Researcher: The surface this nanobody covers spans strands, helices and a connecting loop of a type II toxin-antitoxin RelE/ParE family toxin from Bacillota.

The target is: MLFVIEYYTENGICPVFDFIKDQSPKEQAKILREIDLLEEFGLSLGLPHIKKIQGYEDLWELRIKHSSNNFRIFYFCYTGGRFVLLHGIRKTTGKTPSKDLKIADKRRIKYLERSD

The starting binder is: QVQLVETGGGLVQPGGSLRLSCTASGFNFSYFDFRWVRQAPGKGLEWLSGIDAILETTTYADSVKGRFTISRDNAKNTLYLQMNSLQPDDTAVYFCAAPSALVRGRGSGDDGYGYWGQGTQVTVSS

Modelled complex:
Amino acid sequence: MLFVIEYYTENGICPVFDFIKDQSPKEQAKILREIDLLEEFGLSLGLPHIKKIQGYEDLWELRIKHSSNNFRIFYFCYTGGRFVLLHGIRKTTGKTPSKDLKIADKRRIKYLERSD
Amino acid sequence: QVQLVETGGGLVQPGGSLRLSCTASGFNFSYFDFRWVRQAPGKGLEWLSGIDAILETTTYADSVKGRFTISRDNAKNTLYLQMNSLQPDDTAVYFCAAPSALVRGRGSGDDGYGYWGQGTQVTVSS
Repeated sequence: MLFVIEYYTENGICPVFDFIKDQSPKEQAKILREIDLLEEFGLSLGLPHIKKIQGYEDLWELRIKHSSNNFRIFYFCYTGGRFVLLHGIRKTTGKTPSKDLKIADKRRIKYLERSD
Repeated sequence: QVQLVETGGGLVQPGGSLRLSCTASGFNFSYFDFRWVRQAPGKGLEWLSGIDAILETTTYADSVKGRFTISRDNAKNTLYLQMNSLQPDDTAVYFCAAPSALVRGRGSGDDGYGYWGQGTQVTVSS
């Protein structure tokens, strides 16, 4: 069973693509492999790969670890088995900054408004 | 408006070389995977090569591996196919193609390659 991965785009800019492209080639490969797993397994992928974000409607994080570096890609589940990648961060602390969650949620809302 | 335009085709002798170009406009070239496909006279479409957008990893059909090289120049919005050691059965119309949206995944069925050029004729004959 395969799902569809969509990169959120606004005004010709794709933030998650640009985020991944800024990382080293080995980090890019690891991030893309985790996205491949999400594509193949969806939400059945489970921990430690994905986590539902508490306090937000339908917001999820894809968790990537490479060496000592930790990455998060925030996404939500759209209709038709479609996961929309909203925002990516390199994590430097144990907690995700609320600013980044708000960016992801704002993009989710914009995506839904454009799709109605 | 998305547009892909192939150039560089022509007549070449067996053993010769050609470089095809595919110039793209109407979208951010650097965000998209690309592929080359050909159609020989009276035959179906044959996938030849692909290059992904992030890692720029290249893949090739066995029929062209070692002879053809795909590459991209994001600064020029141009995709290339270098074709060496050409033989008569390489005669075909050659197309470049891109996904119609920034989506990926095998769950889309037909892989979503909806943007195509008009093609460029390559003829290998003495």

How do they meet?

Modeller: All structures and outcomes here are predictions, untested by experiment. Numbering runs sequentially along each chain. The binder's CDR1, around Tyr31, covers target Cys14, Phe17 and Asp18. CDR2, around Ile54, lies against the helices, while CDR3 pairs the backbones of Leu102 and Arg104 with a target strand. Each trial edits the best binder so far, called the template.

Researcher: What happens with Asn28His, Tyr31Phe and Leu102Asn?

Modeller: They are predicted to impair binding greatly, and no reliable pose emerges. Phenylalanine lacks the hydroxyl for Tyr31's hydrogen bonding to the target, and polar asparagine probably replaces leucine poorly against target Tyr7.

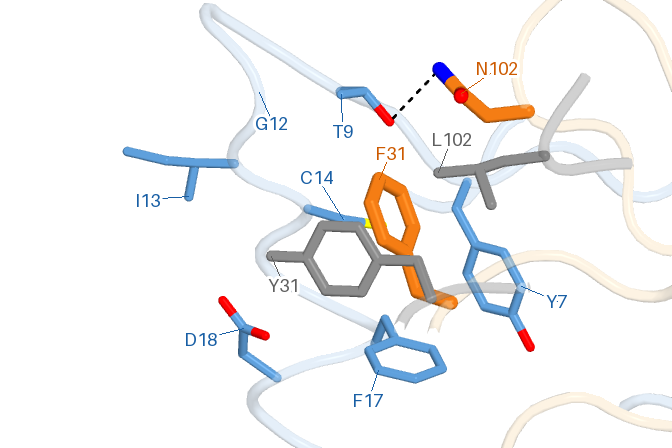
Tyr31Phe and Leu102Asn near target Tyr7 and Asp18, with old side chains gray, new ones orange and target residues blue. The close-ups each come from a single predicted structure, whose polar contacts are dashed; the discussion ignores those that don't recur across predictions.

Researcher: And Asn28Arg, Val103Ile and Gly105Arg?

Modeller: Predicted binding is about unchanged, so the template stays. In CDR3, Ile103 rests against target Glu6 and Arg105 against target Val4, but the added contact brings no net benefit.

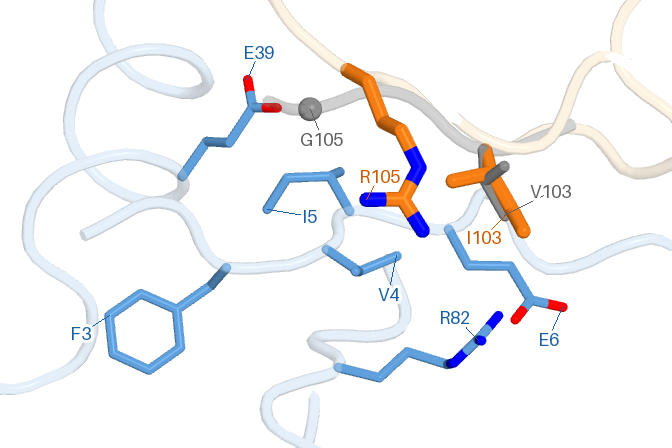
Val103Ile and Gly105Arg near target Val4 and Glu6.

Researcher: What about Asn28Asp, Arg104Asn and Arg106Asn?

Modeller: These are computed to be very unfavorable, leaving the placement uncertain. Short, neutral asparagines would forfeit Arg104's salt bridge to target Asp36 and perhaps Arg106's contact with target Leu2.

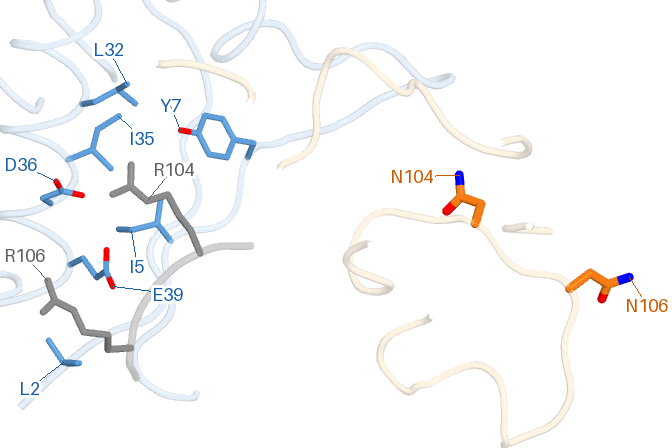
Arg104Asn and Arg106Asn overlaid on the template's pose, near target Leu2 and Asp36.

Researcher: How do Tyr31Leu, Ile54Val and Arg106Ile fare?

Modeller: The variant is far inferior by the score and has no dependable pose. Leucine cannot supply Tyr31's side-chain hydrogen bonds, and valine may underfill the space between target Phe17, Ile20 and Leu32.

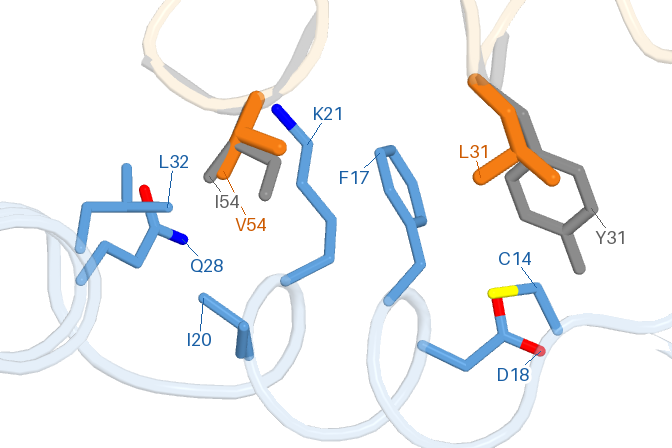
Tyr31Leu and Ile54Val overlaid on the template's pose, near target Phe17 and Leu32.

Researcher: Tyr31Thr, Leu102Ile and Ser108Arg?

Modeller: They are predicted to impair binding severely. The geometry is unresolved, but threonine is probably too short to reach target Asp18, and isoleucine's earlier branching may fit poorly beside target Tyr7.

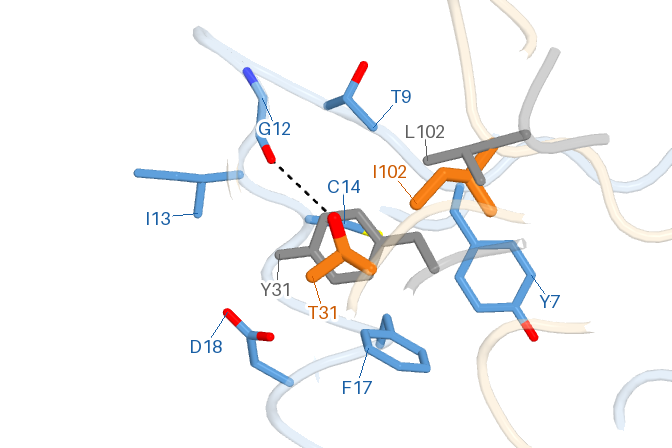
Tyr31Thr and Leu102Ile near target Tyr7 and Asp18.

Researcher: What comes of Ser30Tyr, Tyr31Met and Arg106His?

Modeller: This trial is computed to be strongly unfavorable. Tyr30 picks up target Phe17 and Asp18, but Met31 loses the original tyrosine's hydrogen bonds, and His106 leaves target Leu2. A neighbouring tyrosine apparently cannot offset those losses.

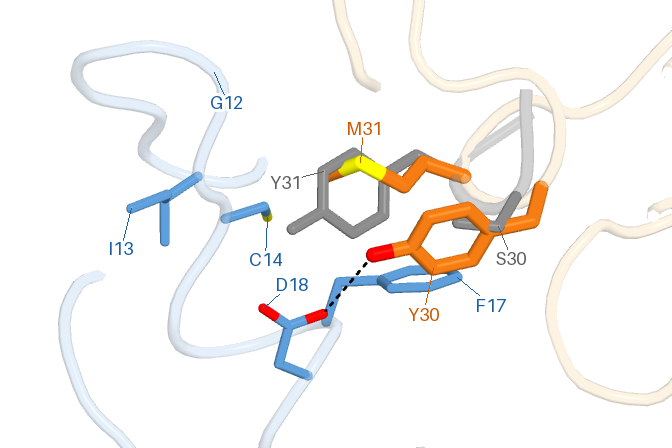
Tyr31Met and Ser30Tyr near target Phe17 and Asp18.

Researcher: And Asn28Arg, Tyr31Ile and Gly107Met?

Modeller: By the score, that is much inferior. Arg28 gains a salt bridge to target Asp18, yet Ile31 retains only target Phe17, and Met107 finds no lasting partner. Losing the tyrosine's network likely outweighs the new charge pair.

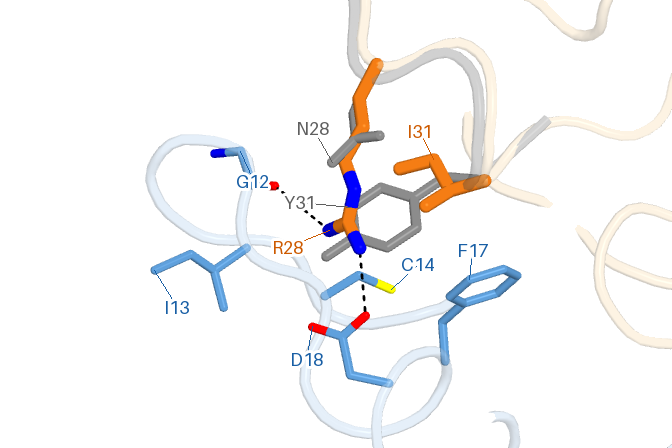
Tyr31Ile and Asn28Arg near target Gly12, Phe17 and Asp18.

Researcher: What of Tyr31Leu, Leu55Lys and Ser108Gly?

Modeller: They are predicted to impair binding sharply, with no trustworthy pose. Besides removing the tyrosine, they put a charge where Leu55 meets target Ala29 and Leu32, a nonpolar patch unlikely to welcome it.

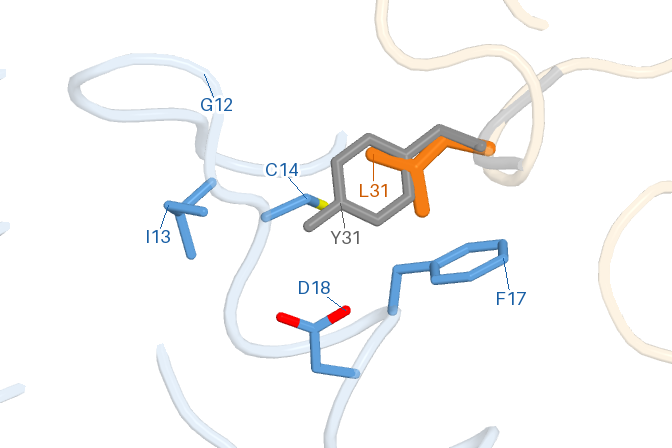
Tyr31Leu overlaid on the template's pose, near target Cys14 and Asp18.

Researcher: How about Asn28Arg, Asp52Thr and Arg104Gln?

Modeller: These are predicted to improve binding, and all three enter the template. Gln104 keeps the backbone pairing with target Ile5 and trades the salt bridge for hydrogen bonds to target Asp36 and Glu39, while binder Arg106 loses its bond to that glutamate. Arg28 leans on target Ile13, and Thr52 in CDR2 makes no stable contact. An amide reaching both acids may help, though no edit is isolated.

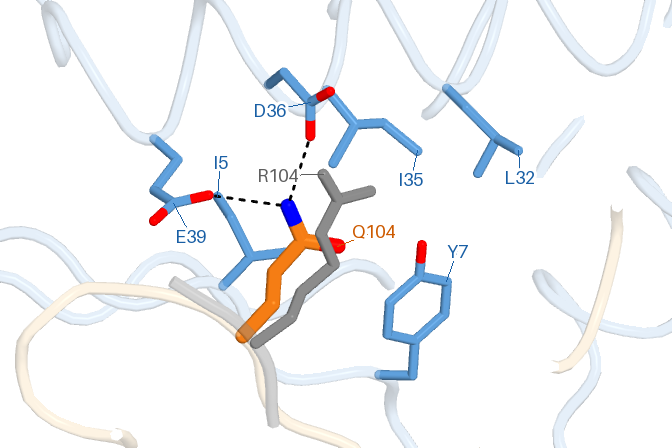
Arg104Gln near target Ile5, Asp36 and Glu39.

Researcher: Ala53Ile, Val103Asn and Gln104Met?

Modeller: Together they are computed to be highly unfavorable, and the binder cannot be placed reliably. Methionine cannot donate glutamine's hydrogen bonds to the target acids, and isoleucine may crowd target Phe17 where alanine fits.

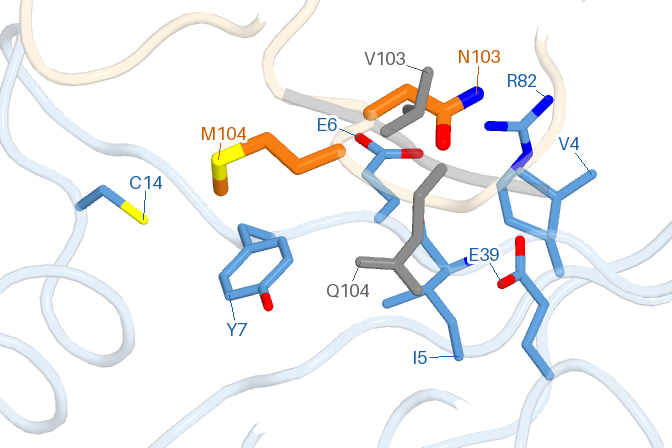
Gln104Met and Val103Asn near target Ile5, Glu6 and Glu39.

Researcher: What do Leu55Phe, Val103Pro and Arg106Ala do?

Modeller: The result is far inferior by the score, with an uncertain pose. Proline could distort the CDR3 stretch that follows the target strand, and phenylalanine may be too bulky against target Ala29 and Leu32.

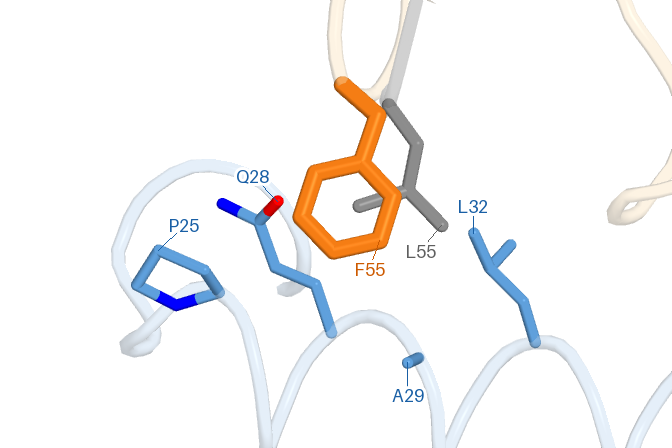
Leu55Phe near target Ala29 and Leu32.

Researcher: And Ile54Leu, Pro99Arg and Ser108Asp?

Modeller: This variant is far superior by the score and becomes the template. Leu54 keeps target Phe17, Ile20 and Leu32 and now lies against target Lys21, whose hydrogen bond shifts to the backbone of binder Ala53. Leu55 gains target Pro25 and Gln28, while Val103 loosens from the strand. CDR2 may simply sit better, but Arg99 and Asp108, though lacking steady target contacts, could contribute by shaping CDR3.

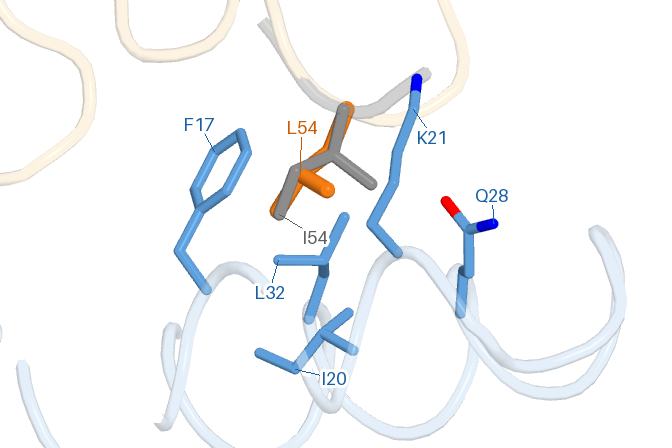
Ile54Leu near target Phe17, Ile20, Lys21 and Leu32.

Researcher: What about Ser30Ile, Leu102Val and Gln104Asn?

Modeller: They are predicted to impair binding greatly. Val102 preserves leucine's contacts and Ile30 stays peripheral, but Asn104 loses the bonds to target Ile5, Asp36 and Glu39. Shortening that amide by one carbon is the likeliest cause.

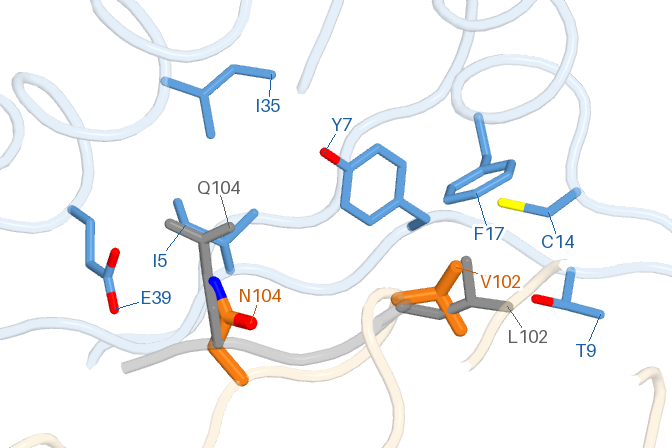
Leu102Val and Gln104Asn near target Ile5, Tyr7 and Glu39.

Researcher: Tyr31Phe, Leu102Tyr and Gly105Phe?

Modeller: That combination is computed to be very unfavorable, and no clear pose results. Tyr31's hydroxyl disappears, while the new CDR3 rings may crowd target Tyr7 and disturb Gly105's backbone bond to target Glu39.

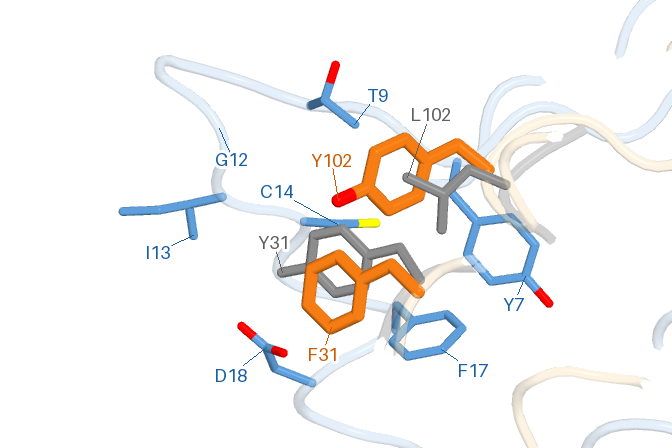
Leu102Tyr and Tyr31Phe near target Tyr7, Cys14 and Phe17.

Researcher: How do Tyr31Met, Glu56Tyr and Leu102His compare?

Modeller: They are much inferior by the score. Met31 drops the hydrogen bonds, and Tyr56 gives up CDR2's salt bridge to target Lys21. His102 keeps its backbone pairing but exchanges target Cys14 and Phe17 for Thr9, probably weakening the hydrophobic contact.

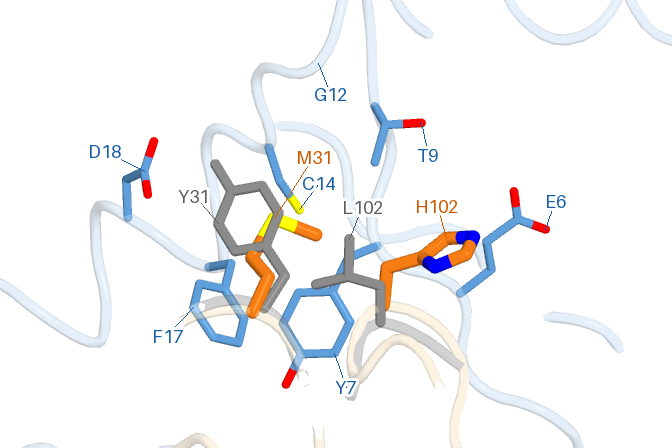
Leu102His and Tyr31Met near target Thr9, Cys14 and Phe17.

Researcher: And Leu102Gly, Val103Ile and Gly114Asp?

Modeller: These are predicted to impair binding, plainly but less severely. Gly102 still pairs with the backbone of target Tyr7, though leucine's packing is gone, which probably explains the cost. Ile103 meets target Glu6, and Asp114 in CDR3 has no steady partner.

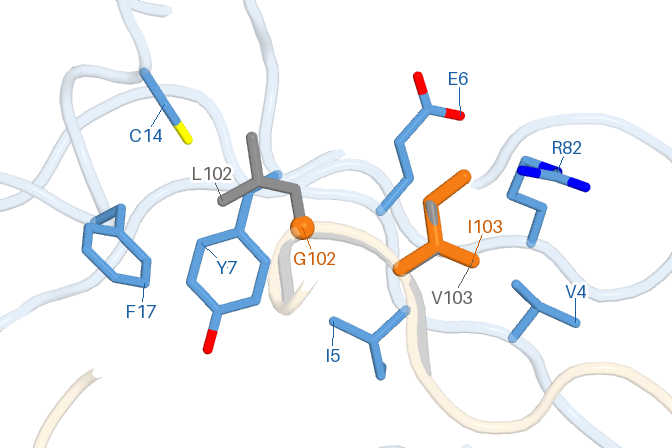
Leu102Gly and Val103Ile near target Glu6 and Tyr7.

Researcher: What if Val103Ile and Gly114Asp accompany Gln104Pro?

Modeller: That is computed to be strongly unfavorable. Pro104 touches target Ile5 and Tyr7, but CDR3 loses its backbone pairing with both, along with its bonds to the target acids. Proline has no backbone NH to donate, and the previous trial suggests that breaking this network costs more than removing Leu102's side chain.

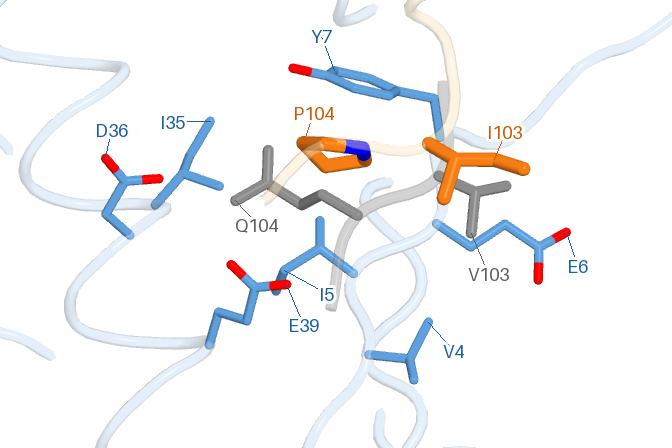
Gln104Pro and Val103Ile near target Ile5, Tyr7 and Glu39.

Researcher: What happens with Leu55Trp, Ala101Gly and Gly105Pro?

Modeller: They are predicted to impair binding severely, leaving no credible pose. Tryptophan may overfill Leu55's place on the target helix, glycine may loosen CDR3, and proline would likely remove the backbone bond to target Glu39.

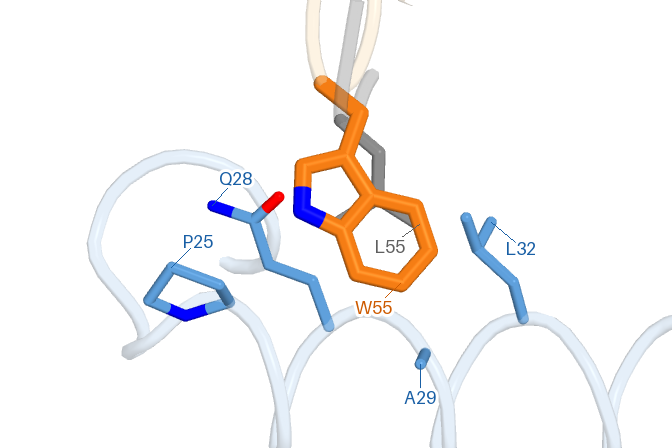
Leu55Trp near target Pro25, Gln28, Ala29 and Leu32.

Researcher: Which design is best overall?

Modeller: The one carrying Asn28Arg, Asp52Thr, Ile54Leu, Pro99Arg, Arg104Gln and Ser108Asp, which is far superior to the start by the score and has a confidently predicted interface.

Its sequence is: QVQLVETGGGLVQPGGSLRLSCTASGFRFSYFDFRWVRQAPGKGLEWLSGITALLETTTYADSVKGRFTISRDNAKNTLYLQMNSLQPDDTAVYFCAARSALVQGRGDGDDGYGYWGQGTQVTVSS

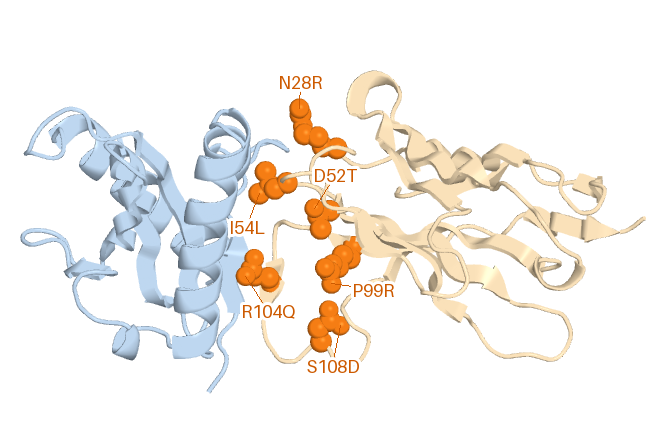
The final complex, with the target pale blue, the binder pale orange and side chains differing from the start as orange spheres.

Researcher: So what does this target want from a binder?

Modeller: Edits always come in groups here, so individual preferences are inferred. The predictions favor tyrosine at binder position 31, packing against target Phe17 and hydrogen bonding to target Cys14 and Asp18. In CDR2 they favor small Ala53, leucines at 54 and 55 against the helices, and acidic Glu56 opposite target Lys21. In CDR3 they favor backbone pairing with target Ile5 and Tyr7, supported by hydrophobic Leu102, a Gln104 long enough to reach target Asp36 and Glu39, and a free backbone NH at 105.

They argue against replacing Tyr31, putting charge or large rings at 55, shortening 104, or placing proline at 103 to 105. Extra contacts at the rim do not appear to repay losses at these positions.